# Side-chain replacements in a minibinder against an HTH cro/C1-type domain

A histidine sat in a loop of the target, an HTH cro/C1-type domain-containing protein, offering a ring able both to pack and to form hydrogen bonds. Beside it lay a largely nonpolar patch of valine, methionine, isoleucine and leucine. A 94-residue minibinder covered this site with its first and third helices.

Target sequence: MRTREFQPARKRVTVSVGESVRIMRELQGVTQNELARLTGIPQSTISAIETDSINLGVERAKVLARALRCHPAVLVFPGWDIHKPSAA

Starting binder sequence: SAEEPRQELKHVLDLLYFIFTQVEARATGEEAVRKVADSVNEAIRILKKYRNDPSRQVRRTVEFFRGDAIFAVESALKLVPDPRFARAKDELLQ

Modelled complex:
Amino acid sequence: MRTREFQPARKRVTVSVGESVRIMRELQGVTQNELARLTGIPQSTISAIETDSINLGVERAKVLARALRCHPAVLVFPGWDIHKPSAA
Amino acid sequence: SAEEPRQELKHVLDLLYFIFTQVEARATGEEAVRKVADSVNEAIRILKKYRNDPSRQVRRTVEFFRGDAIFAVESALKLVPDPRFARAKDELLQ
């Protein structure tokens, strides 16, 4: 028997990349179609990103973050390292 | 009334933007540390205000931002082991 349940802070809040994109889009009051127009990313691709059906790469994450007026780190995507400056 | 939570949560997004920008830039001077700590504390105040909001969308957004704030504060602690960040982290974990 072991005492548990105090997990590291990062693990205690499990948020997928897709959910992060959807939450930010909804907070900013933008539909998937509007976001597609703002970013040049096809609406079907945005939908696939929001459902975690495809991976969100660094370049698309930057484009989405700019359109949604948020820092890329809030999107919680693979390969992001807050201590390593953005390539752009 | 539904507009107030949305506007305050958009302010949290701006606070997180500032915090992550300072951490990414590795800003470790006392003024930067103070401004980051103040921004984290303001984010905490707003998140606490709405964590039990009747809207599921609002509660989900609060939980999402709480995770981002914890990540931001942990990142700040790696740069500067300041007690203001340690206290903010403890508060976010409650």

Every structure and outcome here came from computation, not from laboratory measurement. Each design carried one replacement in the best design so far and was compared with it.

## 1. E74A

E74A, in binder helix 3, was predicted to impair binding. Neither glutamate nor alanine held a steady contact with the target, so the contacts did not explain the loss. The binder kept E74.

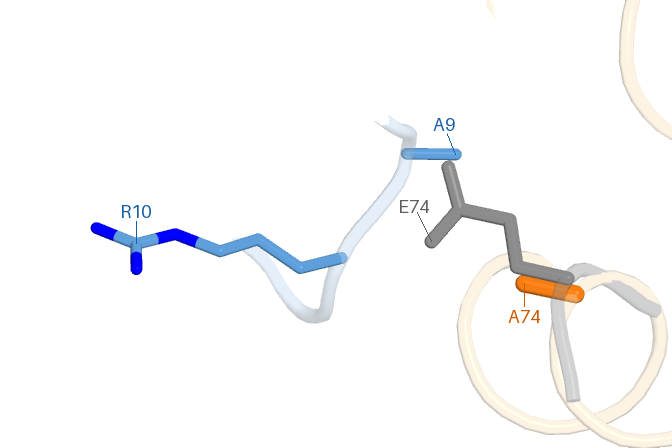
E74A is shown with the old side chain in gray, the new one in orange and target residues A9 and R10 in blue. Only one of the repeated predictions is pictured each time, with dashes for its possible hydrogen bonds; the description keeps to bonds found in a majority of the models.

## 2. E24D

E24D, in helix 1, left predicted binding about the same. Aspartate preserved the hydrogen bond to target H71, suggesting that a shorter acid could do the same job. Elsewhere, binder E63 met target V13, while binder L13 and F20 lost target V74 and I82, respectively. The replacement was not carried forward.

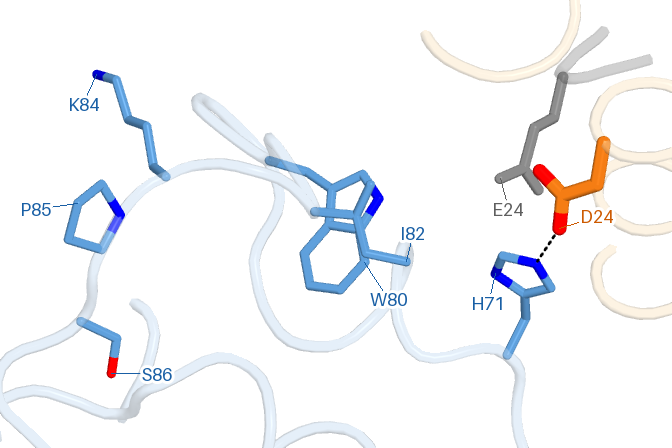
E24D appears with target residues including H71, W80 and I82.

## 3. F65L

F65L, in helix 3, was computed to be unfavorable. Phenylalanine had rested against target M24 and L27, whereas leucine reached only L27. Binder L13 also lost target V74, although binder T61 gained target L27 and binder F71 gained target A73. The larger ring probably covered this nonpolar surface better, and F65 stayed.

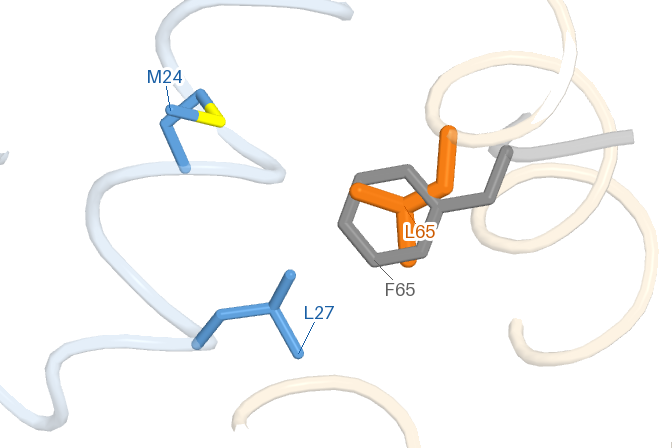
F65L is drawn beside target M24 and L27.

## 4. E24K

E24K was predicted to impair binding severely. Glutamate had formed a hydrogen bond with target H71, but the lysine design could not be placed reliably on the target. Lysine reverses the charge and cannot accept a hydrogen bond through its side chain, which may have made it a poor partner for the histidine. E24 remained.

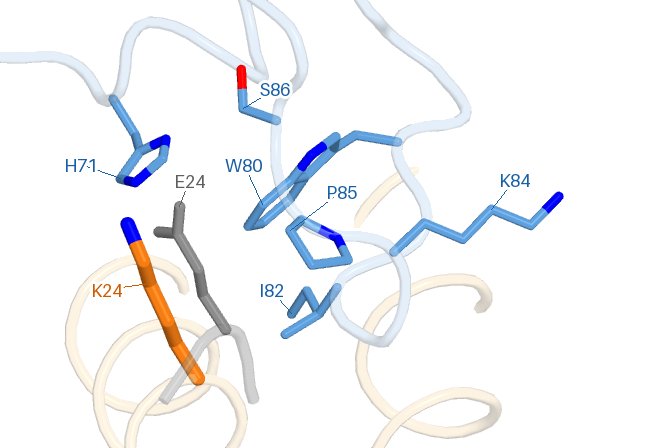
E24K is shown near target H71, I82 and K84.

## 5. R66K

R66K, in helix 3, came out as unfavorable in the computation. Arginine had lain near the similarly charged target R12, while lysine had no stable partner. Binder I70 now packed against R12, and binder E74 formed a salt bridge with it. These apparently helpful changes left the decline unexplained, and the replacement was dropped.

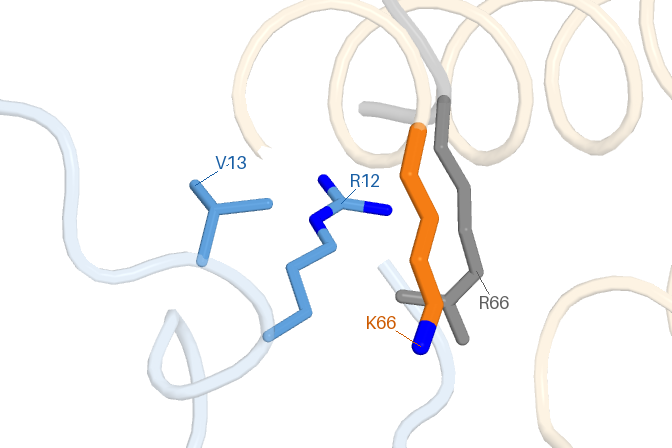
R66K is pictured with target R12 and V13.

## 6. D68M

With D68M, in helix 3, predicted binding was impaired. Aspartate had leaned on target V74, and methionine extended that contact to A73 and F77. However, binder F20 lost V74, so the longer side chain may have competed with a neighbor for the same surface. D68 was retained.

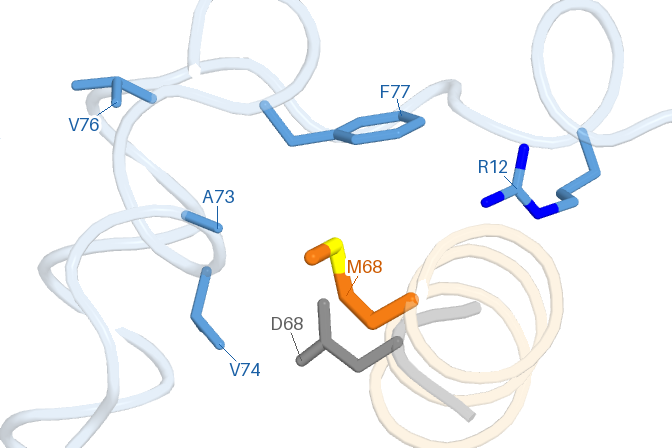
D68M appears among target residues including A73, V74 and F77.

## 7. L16P

L16P, in helix 1, was computed to be strongly unfavorable. Leucine had only grazed target V74, yet with proline no dependable binding arrangement emerged. Proline lacks the backbone amide hydrogen that a helix needs, so it probably distorted a helix bearing much of the interface. L16 stayed.

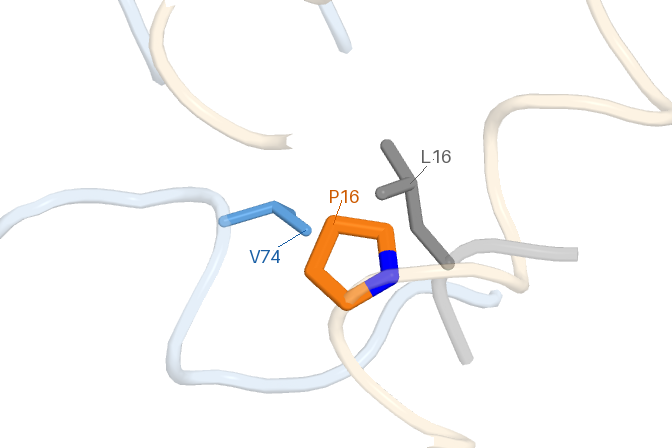
L16P is laid onto the earlier design's pose, beside target V74.

## 8. E74W

E74W was predicted to impair binding. Glutamate had lacked a steady partner, whereas tryptophan lay against target W80. The binder shifted, however, with its L13 losing target V74 and its F20 losing target V74 and I82. The new aromatic contact may have cost existing packing, though the decline with alanine suggested that losing glutamate also mattered. E74 was kept.

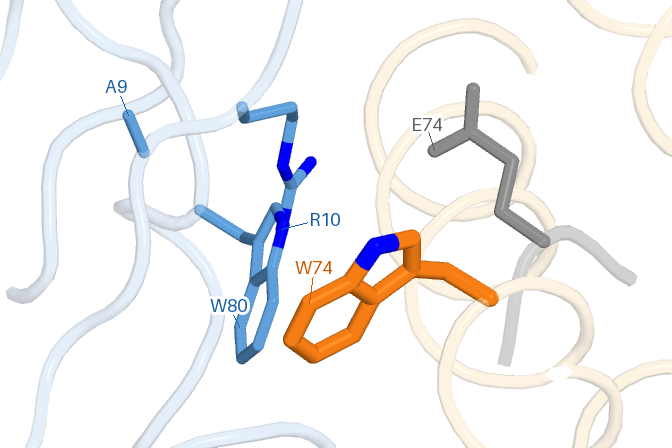
E74W is drawn with target A9, R10 and W80.

## 9. F71G

F71G, in helix 3, was computed to be neutral. The ring had merely brushed target A73, and glycine made no lasting contact, while binder E63 gained target V13. The ring apparently contributed little in this design, but the replacement was not adopted.

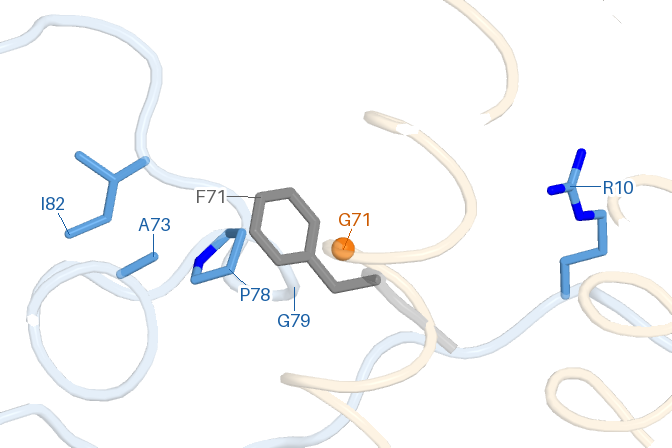
F71G is shown with target residues including A73, P78 and I82.

## 10. T21H

The helix 1 replacement T21H was computed to be unfavorable. Threonine and histidine both made only glancing contact with target H71, so the contacts offered no clear reason. T21 remained.

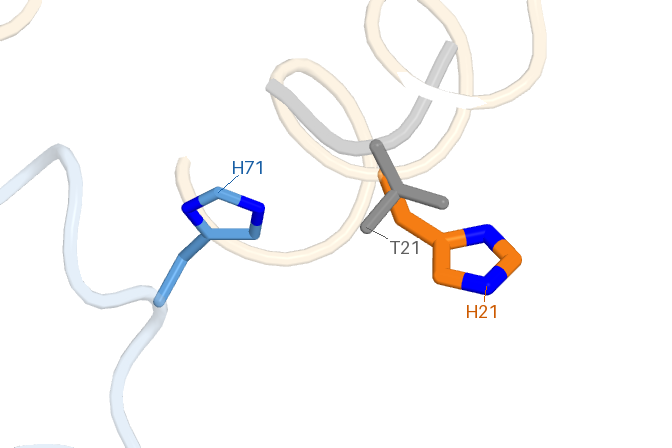
T21H is pictured next to target H71.

## 11. E24Q

E24Q impaired predicted binding. Glutamine kept the hydrogen bond to target H71. Binder F20 lost target I82, but that had also happened with aspartate at no overall cost. Charge was the likelier explanation, since another acid was tolerated, a neutral amide did worse and a positive side chain did far worse. E24 was retained.

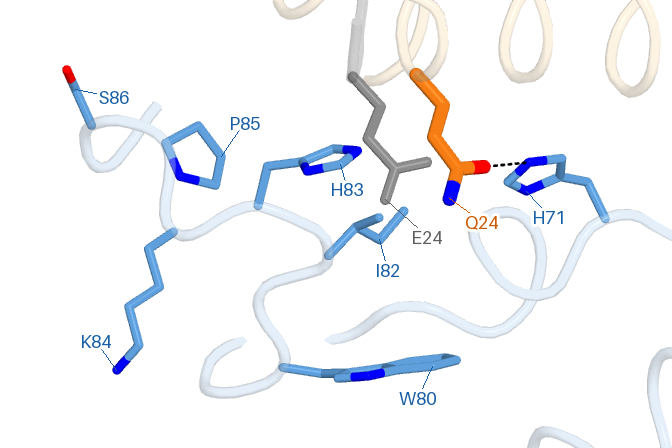
E24Q appears near target H71, I82 and H83.

## 12. R66E

R66E made no appreciable difference to predicted binding. It removed the positive charge near target R12, though glutamate only skimmed target K11, and binder E63 picked up target V13. Together with the lysine design, this suggested that repulsion from R12 had not been a major limitation. R66 stayed.

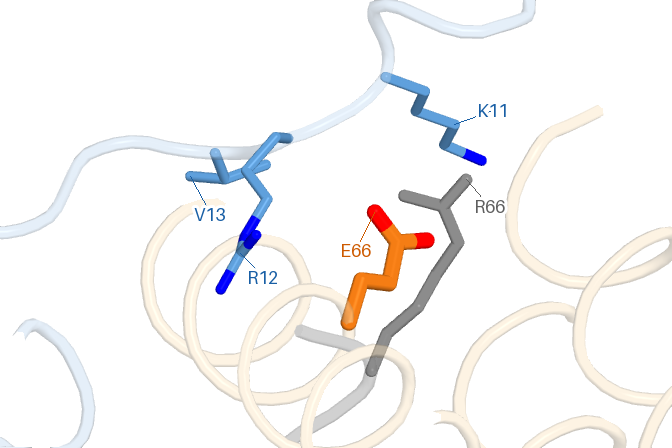
R66E is drawn alongside target K11, R12 and V13.

## 13. P54D

P54D, in a binder loop, was neutral in the computation. Neither residue engaged the target consistently, which fitted a position away from the interface. The starting design remained the best design so far.

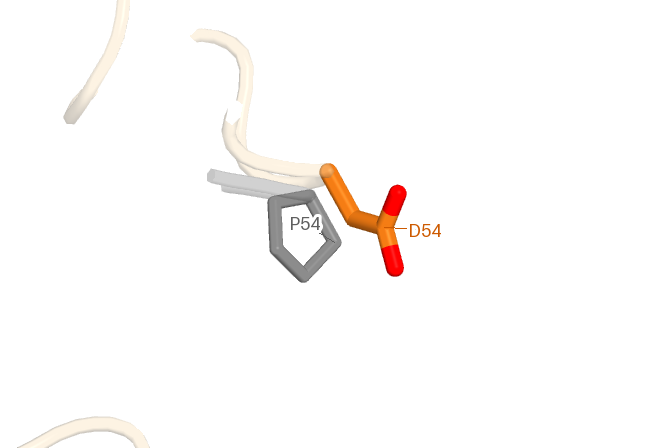
P54D is shown with no target residue close enough to be drawn.

## 14. F64L

F64L, in helix 3, was predicted to improve binding. Phenylalanine had contacted target V15, S20, I23, M24 and V74. Leucine kept only V15, S20 and I23, and binder F20 also lost target V74. Those losses did not themselves explain the gain, but a smaller, branched side chain may have fitted this mostly nonpolar surface more comfortably. This became the best design so far.

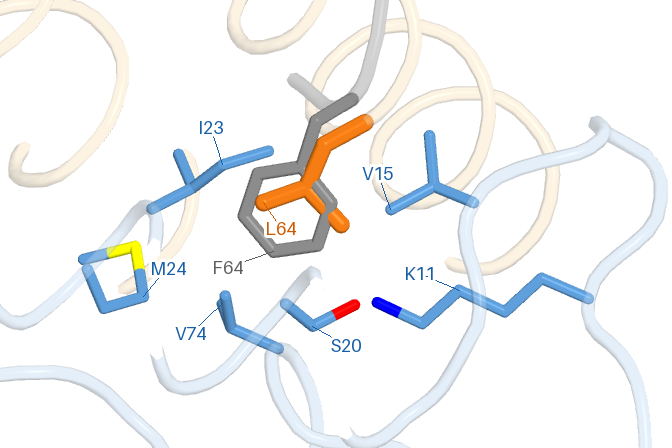
F64L appears among target residues including V15, S20, I23, M24 and V74.

## 15. L13N

L13N, in helix 1, was computed to be favorable. Leucine had nestled against target M24, C70 and V74. Asparagine kept M24 and C70, gave up V74 and formed a hydrogen bond to the backbone of target R69. Its amide probably helped by satisfying a backbone group in the target loop, which leucine's side chain could not do. Binder L64 also gained target M24. L13N was carried forward with F64L.

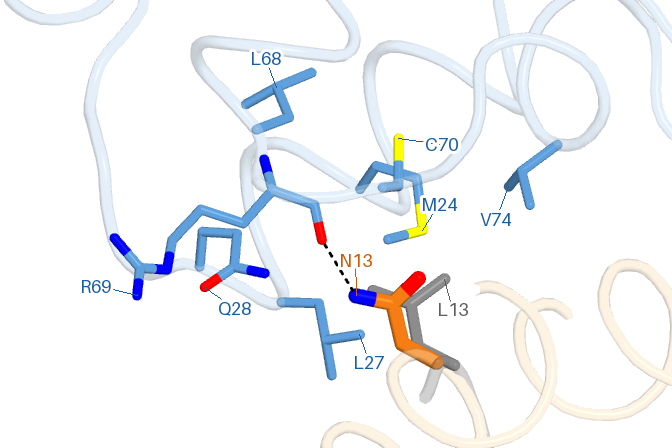
L13N is pictured with target residues including M24, R69, C70 and V74.

## 16. G67Q

After G67Q, in helix 3, predicted binding was essentially unchanged. Glycine had scarcely reached target F77. Glutamine formed hydrogen bonds to the backbone of target T14 and V15 and packed against V15 and F77. The cost of immobilizing and dehydrating a flexible polar side chain may have offset these contacts. G67 was kept.

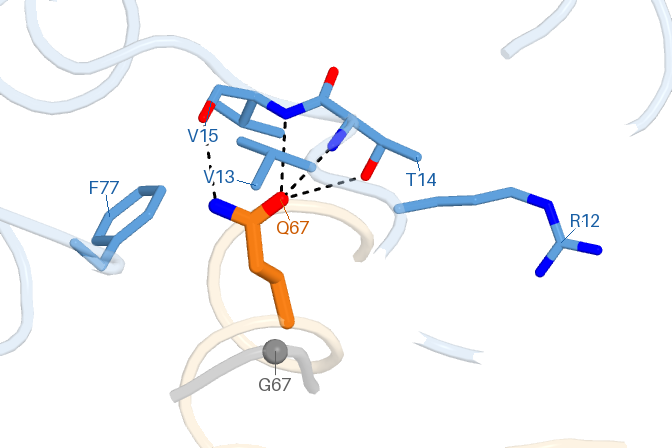
G67Q is drawn near target T14, V15 and F77.

## 17. F20N

F20N, in helix 1, was predicted to impair binding greatly. Phenylalanine had spanned target H71, A73 and I82, while asparagine held only H71. The binder moved, with its N13 losing target C70 and its L64 losing target M24. The broad ring probably helped seat the whole binder in a way that a small polar group could not. F20 stayed.

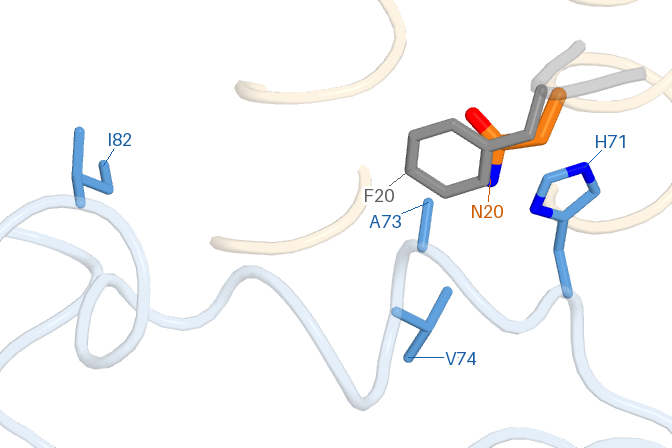
F20N is shown with target H71, A73, V74 and I82.

## The final design

The best design overall combined F64L and L13N. Its predicted binding was far better than that of the start, and its interface was modelled with confidence.

Final binder sequence: SAEEPRQELKHVNDLLYFIFTQVEARATGEEAVRKVADSVNEAIRILKKYRNDPSRQVRRTVELFRGDAIFAVESALKLVPDPRFARAKDELLQ

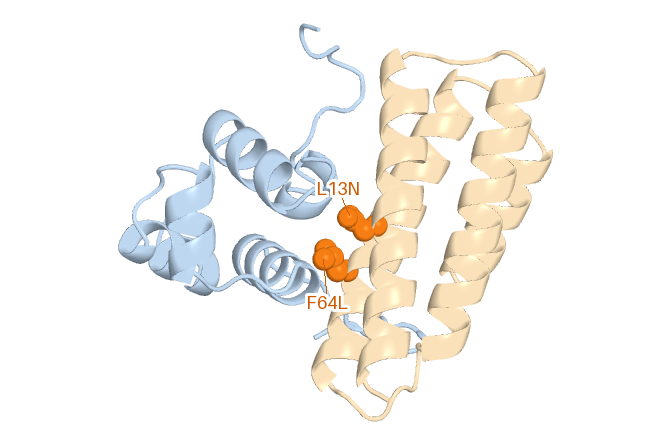
The whole final complex shows the target in pale blue and the binder in pale orange, with the side chains changed by L13N and F64L as orange spheres.

## What this target wanted from a binder

On binder helix 1, the predictions favored a large nonpolar ring at position 20, across target H71, A73 and I82, and an acid at position 24 to partner H71. At position 13 they preferred a small amide that reached the backbone of target R69 while still touching M24 and C70.

On helix 3, they favored nonpolar side chains of suitable size: leucine at position 64 against target V15, S20, I23 and M24, but phenylalanine at position 65 against target M24 and L27. The salt bridge from binder R60 to target E19 and the hydrogen bond from binder R6 to the backbone of target L27 appeared in both the starting and final designs, but neither was tested.

The predictions weighed most heavily against proline within helix 1, a positive charge at position 24 and a small polar residue at position 20. They also favored keeping binder T21, R66, D68 and E74. Extra contacts alone were a poor guide, since those made by larger side chains at positions 67, 68 and 74 brought no predicted gain, and at 68 and 74 came with a loss.